The starting design is a 124-residue nanobody that sits across the strands and adjoining loops of its target, a Ruaniaceae protein of the polyketide cyclase / dehydrase and lipid transport family. All structures and binding effects here come from computation rather than experiment.

Target: MTSTTASRVFSARASTTFAHLTTLPRHEVLIPFTRITARPAPAQVGDTIVAVTGGLLRDVMLVTEARPPDDDPCAHARCSPSGVITFRKVGPVLLGTARIRVTPLGRNTCRVDWTEEVHLVGPLRLLGPVIAPALHVMTARALRVLDGTIRPSPGS

Starting design: QVQLVESGGGLVQAGDSLRVSCAGSGFFSGSILMGWFRQAPGKEREFVASIIWTGETFYADSVRGRFTISRDNAESMMYLQMNSLKPEDTAVYYCAAADIGFAPQPFGHGTGYWGQGTQVTVSS

In silico complex, binder last:
Amino acid sequence: MTSTTASRVFSARASTTFAHLTTLPRHEVLIPFTRITARPAPAQVGDTIVAVTGGLLRDVMLVTEARPPDDDPCAHARCSPSGVITFRKVGPVLLGTARIRVTPLGRNTCRVDWTEEVHLVGPLRLLGPVIAPALHVMTARALRVLDGTIRPSPGS
Amino acid sequence: QVQLVESGGGLVQAGDSLRVSCAGSGFFSGSILMGWFRQAPGKEREFVASIIWTGETFYADSVRGRFTISRDNAESMMYLQMNSLKPEDTAVYYCAAADIGFAPQPFGHGTGYWGQGTQVTVSS
């Protein structure tokens, strides 16, 4: 099992940031050389996503959790405002879990944590040590691209 | 091509159990993700349960603890055991598959291979 997390703080509402991250066909803009087949609507539990990178690497995922955030940060010791979407990777090459958590830091500020916990199946198991840095770069770049496309509302 | 045929639906009383079955042909052992969806009159088709080729299962919150999905690869069958049925479980139940073959047909709302459906009616 290989695990990596990419994190980024956004100057945007948690709800807006989450909506962008859960409208899954938009991931084609965030991830190079990748085609996404998914419902063109906010993801919900039971949705299947097929990502094909470079025309060859097929990554099939099932949404197992989808809970939107609140825009207000935690005001009490108990903190529950984070949004989360969880994907179970079901193969054929990658098994594991991807999770995107969006945590409000202020009304117009949030942090995104994108975690990939995966392992390779079949002959590609030998590439295990390489996959974590590659996924980290890919997800970190995706968050950077998203940040460049999200803009605060005028006058906010 | 995957052909999916549901059976086992019927009329039952609230609290009863019922098992629906899905007979598959073709790529049952090659399908990486299979599952059940349901559609009540006037509503969108919704996710019920899925099972992946490793045997792991996933459930909608509304059915977790009451429904159990399983598959029998040797007989090319998939089942949904539905216990403690409620009137809100009334729907046409569809089995579905995401094939790992050459067709990118994602499993989900309005996508992928579908069976014809079997009616389950739960009276109060």
């Amino acid at each position: 099992m290989t695990s990596t997390t990419a994190s980024r703080v956004f100057s945007a509402r948690a709800s807006t940031t989450f909506a962008h991250l859960t409208t899954l066909p938009r991931h084609e803009v965030l991830i190079p050389f990748t085609r996404i087949t998914a419902r063109p609507a906010p993801a919900q539990v039971g949705d299947t996503i097929v990502a094909v990178t470079g025309g060859l690497l097929r990554d099939v995922m099932l949404v197992t959790e989808a809970r939107p955030p609140d825009d207000d940060p935690c005001a009490h010791a108990r903190c529950s405002p984070s949004g989360v979407i969880t994907f179970r990777k079901v193969g054929p090459v990658l098994l594991g879990t991807a999770r995107i958590r969006v945590t409000p830091l202020g009304r117009n500020t949030c942090r995104v944590d994108w975690t990939e916990e995966v392992h390779l199946v079949g002959p590609l198991r030998l590439l295990g040590p390489v996959i974590a840095p590659a996924l980290h770069v890919m997800t970190a770049r995706a968050l950077r691209v998203l940040d460049g496309t999200i803009r605060p509302s005028p006058g906010s | 091509q995957v052909q999916l045929v549901e059976s086992g639906g019927g009329l039952v009383q609230a609290g009863d159990s019922l098992r629906v079955s899905c007979a598959g042909s073709g790529f049952f052992s090659g399908s990486i993700l299979m599952g059940w969806f349901r559609q009540a009159p006037g509503k969108e088709r919704e996710f019920v349960a899925s099972i992946i080729w490793t045997g792991e299962t996933f459930y909608a919150d509304s059915v977790r603890g009451r429904f159990t999905i399983s598959r029998d690869n040797a007989e090319s069958m998939m089942y949904l055991q539905m216990n403690s049925l409620k009137p809100e479980d009334t729907a046409v139940y569809y089995c579905a598959a995401a094939d790992i073959g050459f067709a990118p047909q994602p499993f989900g709302h309005g996508t992928g291979y579908w069976g014809q459906g079997t009616q389950v009616t739960v009276s109060s």

Numbering is sequential along each chain, and residues are the binder's unless marked as the target's. In CDR1, I32 and L33 rest on target V60 and T48. CDR2 covers target L62, T64 and V90 and pairs E56 with target R88. CDR3 hydrogen-bonds to target T48 and R58, while framework F47 lies against target V45 and G46.

The first design combines L33G, at the contact with target T48, and W53L, which replaces a hydrogen-bond partner of the target V90 backbone. The variant's predicted affinity decreases sharply. No reliable pose emerges, plausibly because glycine leaves a gap and a leucine side chain cannot hydrogen-bond. The start remains the working design, to which mutations are applied until a variant improves on it.

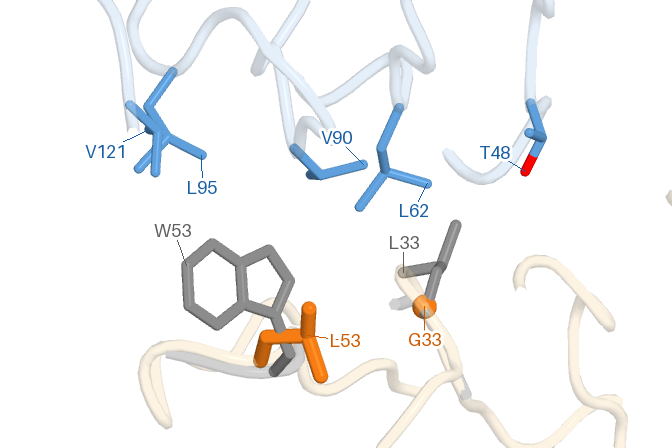
L33G and W53L near target T48 and V90, with old side chains gray, new ones orange and target residues blue. Each close-up shows one of several predicted models, with close polar atoms joined by dashes; the text follows the consensus of the predictions, so the two can differ.

Q105T changes a residue with no lasting contact, and F107P one whose backbone hydrogen-bonds to target T48. With both, the binder is expected to bind less avidly. Its placement is uncertain, perhaps because proline lacks a backbone NH to offer the strand.

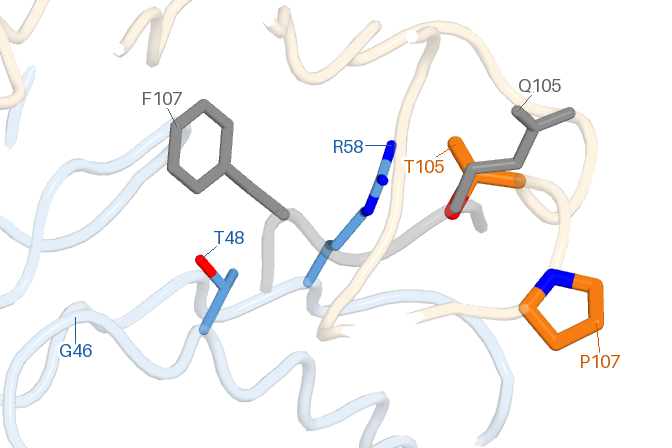
Q105T and F107P near target G46, T48 and R58.

L33F enlarges the side chain on target T48, while E56L removes the salt bridge to target R88. The pair is modelled as a strongly affinity-reducing change. No binding mode is resolved; crowding and the lost charge pair are both possible causes.

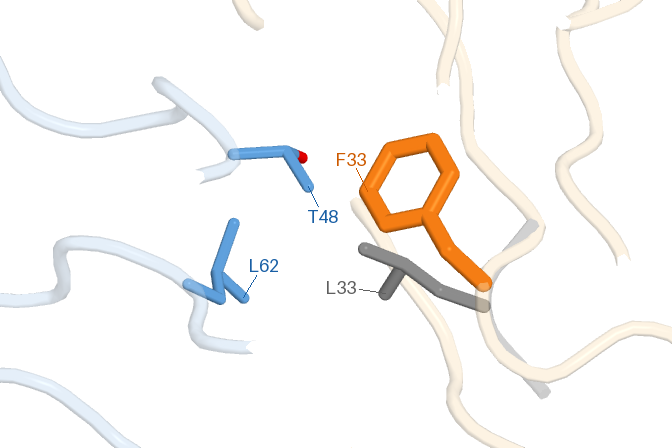
L33F beside target T48 and L62.

F58W expands the ring lying on target L62, T64 and R88, and F107Q replaces the ring at target T48. Predicted binding deteriorates. Without a dependable pose, the added bulk and added polarity cannot be told apart as causes.

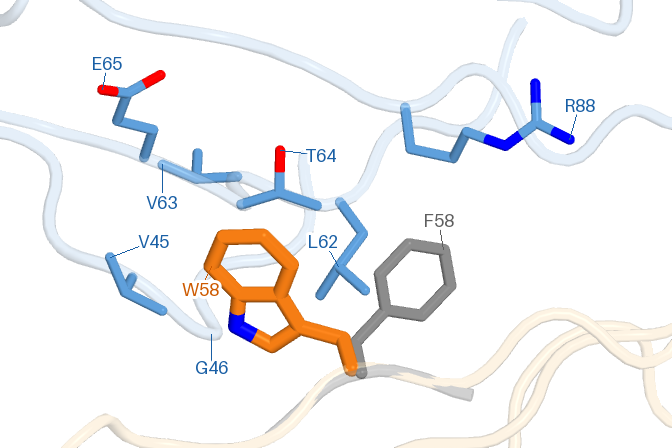
F58W beside target L62, T64 and R88.

A103I, P104L and F107I alter, respectively, a residue without a stable partner, one grazing target T37 and R58, and one bonded to target T48. The computed effect on affinity is severely detrimental. The binder finds no clear seat, possibly because CDR3 changes shape.

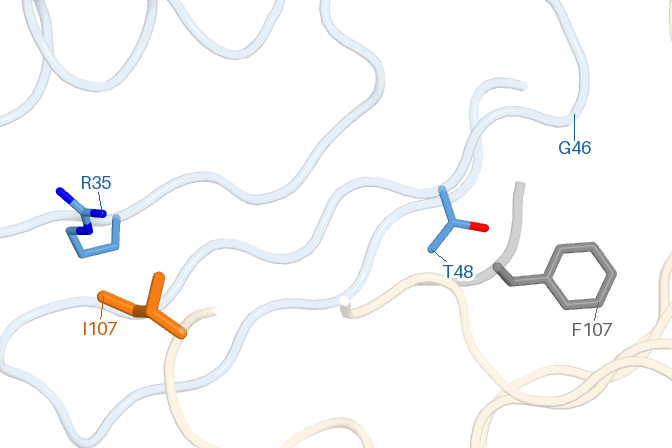
F107I near target R35, G46 and T48.

A103G trims the same unengaged alanine, alongside F107P at the bonds to target T48. Here, modelled binding gets worse. The pose is again unresolved, consistent with a role for F107, although it is never mutated alone.

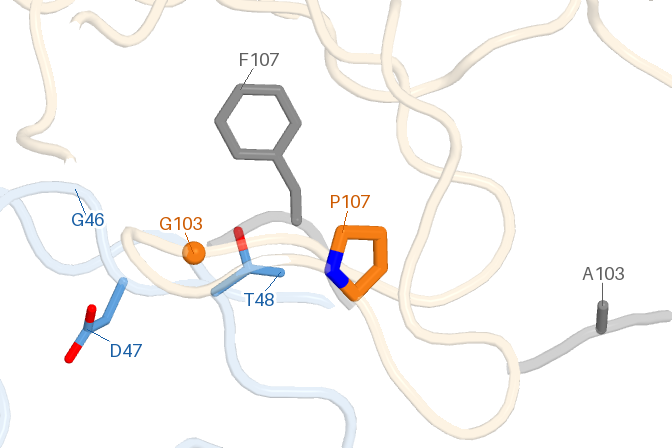
A103G and F107P near target G46, D47 and T48.

A103V and T111Y enlarge two CDR3 residues that make no persistent contact. Predicted affinity increases, and this becomes the working design. V103 brushes target R58, and Y111 skims target G46, T48 and L62. Elsewhere, the F102 backbone gains a hydrogen bond to target R58, and H109 bonds to target D47 and the target T48 backbone. The benefit may therefore come from a better-seated loop.

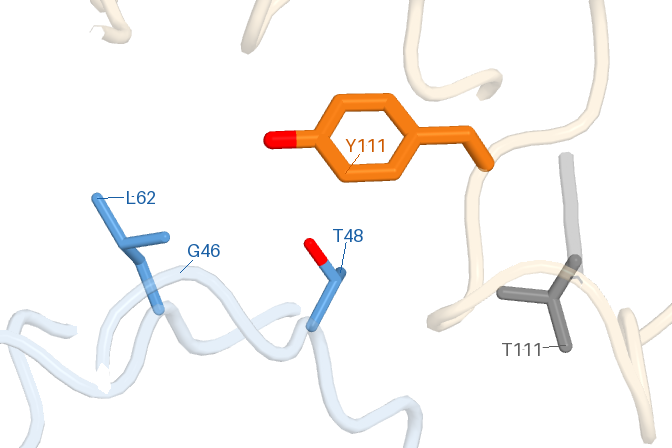
T111Y beside target G46, T48 and L62.

Q105Y replaces a marginal contact with target T37, and H109L removes the histidine engaging target R39, D47 and T48. The binder is predicted to hold the target less tightly. In a shifted pose, Y105 leans on target R58, but L109 disengages and F102 loses its hydrogen bond. Leucine probably suits this polar patch poorly.

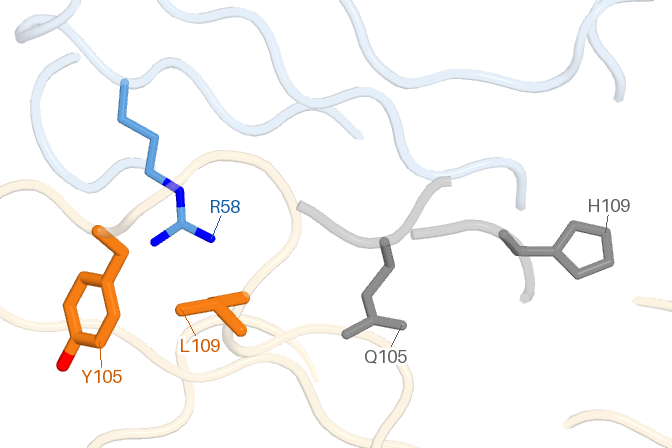
Q105Y and H109L with target R58.

L33F, I100M and P104L change the residues contacting target T48 and L62, target R58 and P92, and target T37, respectively. Together they are computed to be affinity-reducing. The binder shifts: F33 reaches target V90, M100 and L104 make only glancing contact, and hydrogen bonds to target R58 and D47 disappear. New packing elsewhere apparently fails to compensate.

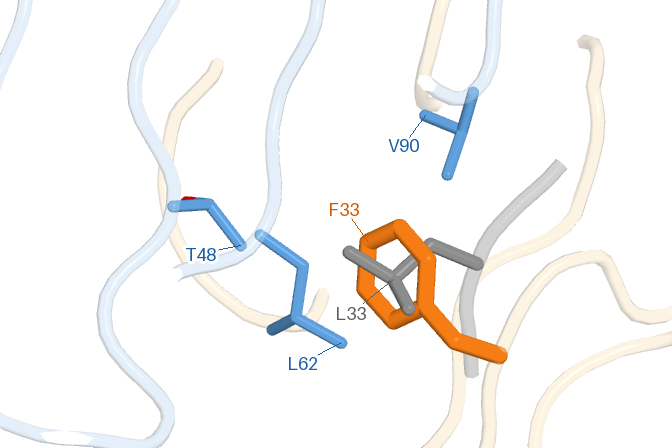
L33F among target T48, L62 and V90.

S50M alters a faint contact with target L62, F102Y the residue bonded to target R58, and H109T the link to target R39, D47 and T48. Modelled binding deteriorates markedly. No convincing pose results; threonine may be too short to replace histidine, though either other mutation could contribute.

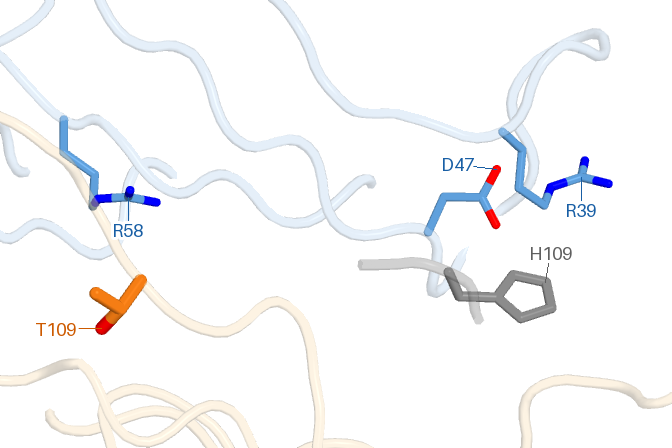
H109T near target R39, D47 and R58.

L33I reshapes the contact with target T48 and L62, F102S removes the ring on target R58, and H109R lengthens the residue facing target R39 and D47. The expected effect is beneficial, and all three join the working design. I33 additionally reaches target V90, while S102 only grazes target R58. R109 keeps the backbone pairing with target T48, forms a salt bridge with target D47, and hydrogen-bonds to target Q44 and the target V45 backbone. G110 and Y111 add bonds to target T48 and G46. This network likely outweighs repulsion from nearby target R39.

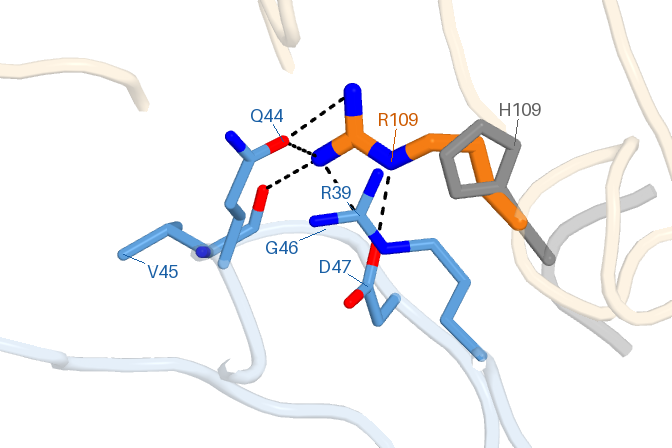
H109R among target R39, Q44, V45 and D47.

F58P removes the aromatic ring spanning target L62, T64 and R88, and S102E changes a light contact with target R58. In this case, predicted binding gets worse. P58 retains only target T64, and E102 forms no salt bridge, suggesting that packing is lost with little electrostatic return.

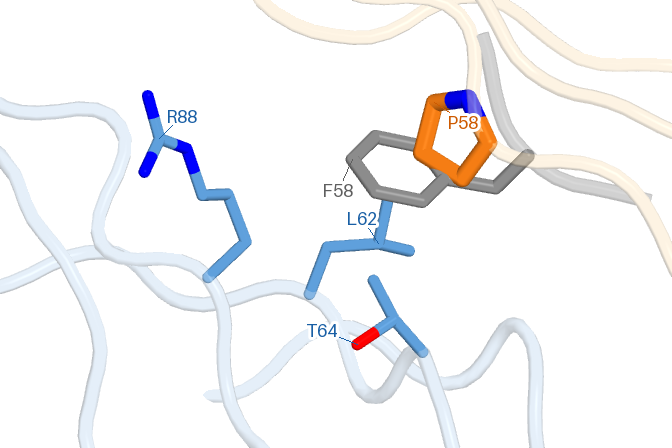
F58P beside target L62, T64 and R88.

T54I changes a residue brushing target R88, and P106R one resting on target T37. Computed affinity decreases steeply. I54 stays peripheral, R106 finds no regular partner, and P104 leaves target V50. The rigid proline may help hold this stretch against the target.

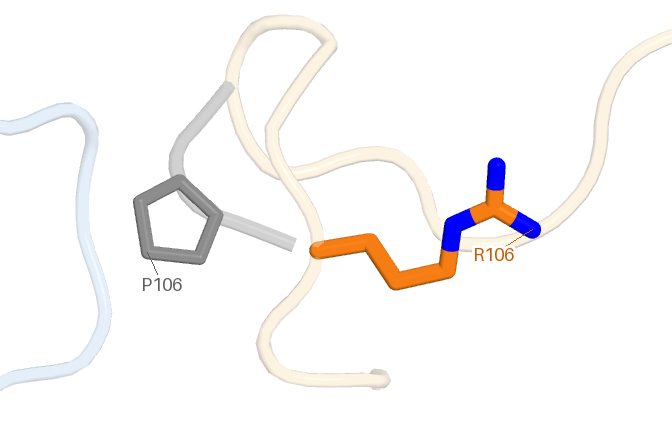
P106R, with no target residue close enough to be drawn.

E56Q neutralizes the partner of target R88, and Y111H replaces the tyrosine lying on target G46 and T48. The binder is expected to bind far less avidly. Its position is undefined, possibly because glutamine cannot form the salt bridge and histidine lacks the reach of tyrosine's hydroxyl.

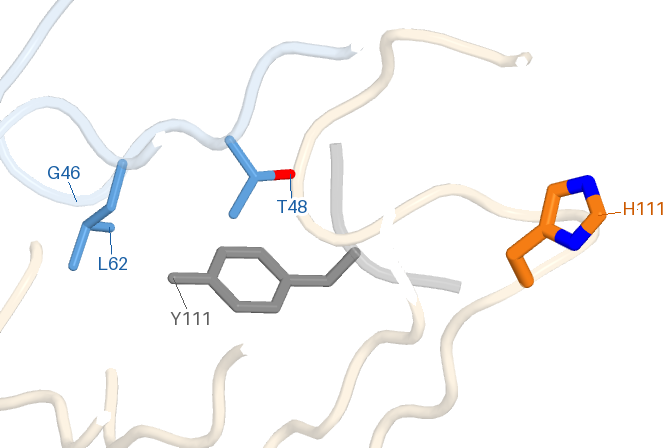
Y111H near target G46, T48 and L62.

A98L enlarges a residue without a consistent contact, and P104S replaces a proline lying on target T37 and V50. Predicted binding improves, and both enter the working design. L98 now presses on target T48, while S104 makes lighter contact and I100 loses its backbone bond to target R58. Filling the space over target T48 plausibly outweighs these losses.

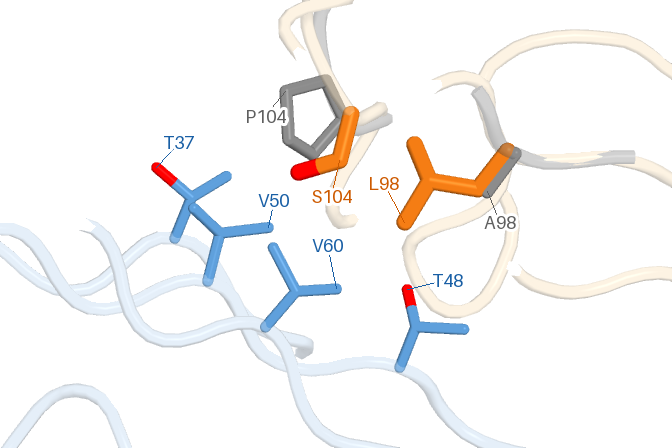
A98L and P104S near target T37, T48 and V50.

W53R replaces the indole at target V90 and L95, G101L a glycine skimming target R58, and R109Y the arginine bonded to target Q44, V45, D47 and T48. The combination is modelled as strongly affinity-reducing. Neither R53 nor L101 engages the target. Y109 still bonds to target Q44 and T48 but lacks the salt bridge, so both CDR2 and CDR3 probably lose grip.

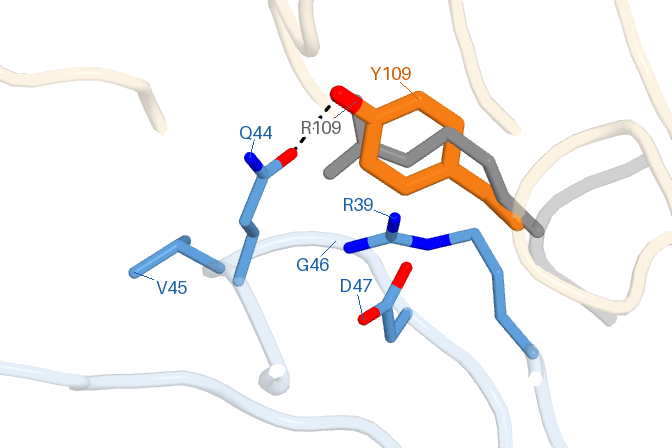
R109Y among target R39, Q44, V45 and D47.

S31L changes a residue with no settled contact, and F58Y adds a hydroxyl to the ring on target L62, T64 and R88. Essentially no effect on affinity is expected, and the working design is unchanged. L31 remains unengaged, and Y58 still covers target L62 and T64, which may be enough.

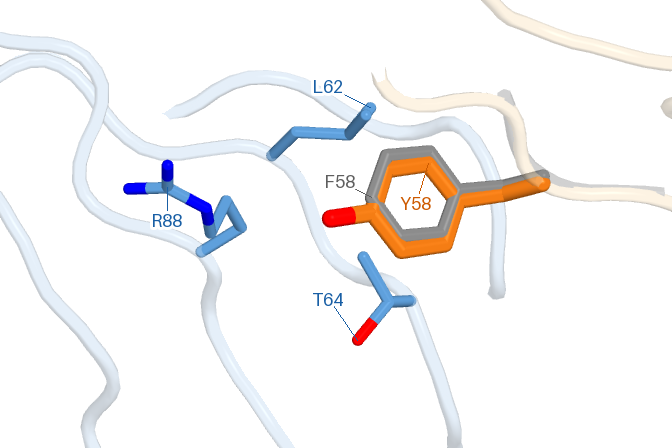
F58Y beside target L62, T64 and R88.

G101A alters the slight contact with target R58, while R109P and Y111E replace residues bonded along target Q44 to T48. With these, computed binding gets much worse. No trustworthy pose remains. Proline presumably breaks the backbone pairing, and glutamate may be repelled by target D47.

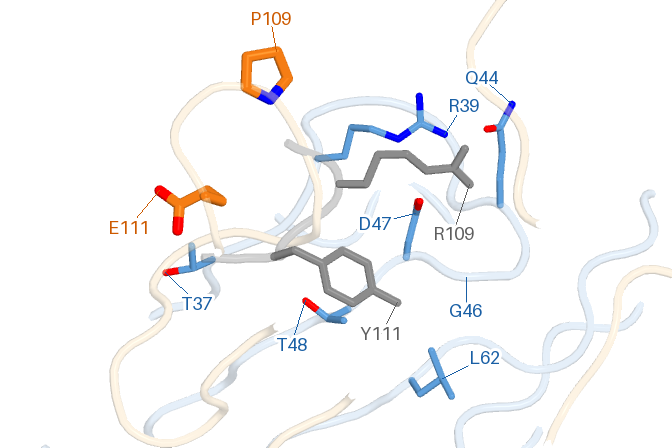
R109P and Y111E near target Q44, G46, D47 and T48.

The best design overall carries L33I, A98L, F102S, A103V, P104S, H109R and T111Y. It is predicted to bind far better than the start, through a confidently modelled interface.

Final design: QVQLVESGGGLVQAGDSLRVSCAGSGFFSGSIIMGWFRQAPGKEREFVASIIWTGETFYADSVRGRFTISRDNAESMMYLQMNSLKPEDTAVYYCAALDIGSVSQPFGRGYGYWGQGTQVTVSS

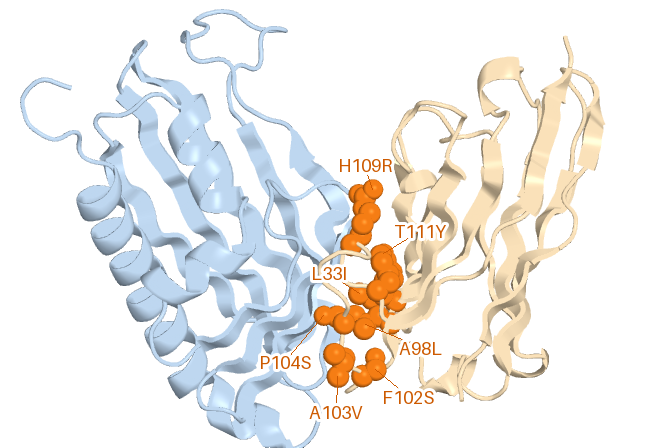
The final complex, with the target pale blue, the binder pale orange and mutated side chains as orange spheres.

The predictions favor a binder that hydrogen-bonds along target Q44 to T48, with arginine at 109 opposite target D47, backbone bonds from 109 and 110, and tyrosine at 111. They also favor aliphatic side chains at 33 and 98, which together cover target T48, L62 and V90. The preferred CDR2 keeps tryptophan at 53, an acid at 56 for target R88, and phenylalanine or tyrosine at 58, while P106 and F107 rest on target T37 and P40. Mutations are always combined, so these single-position preferences are inferences. The predictions disfavor designs with glycine or phenylalanine at 33, a neutral residue at 56, arginine at 53 or 106, or proline at 58, 107 or 109.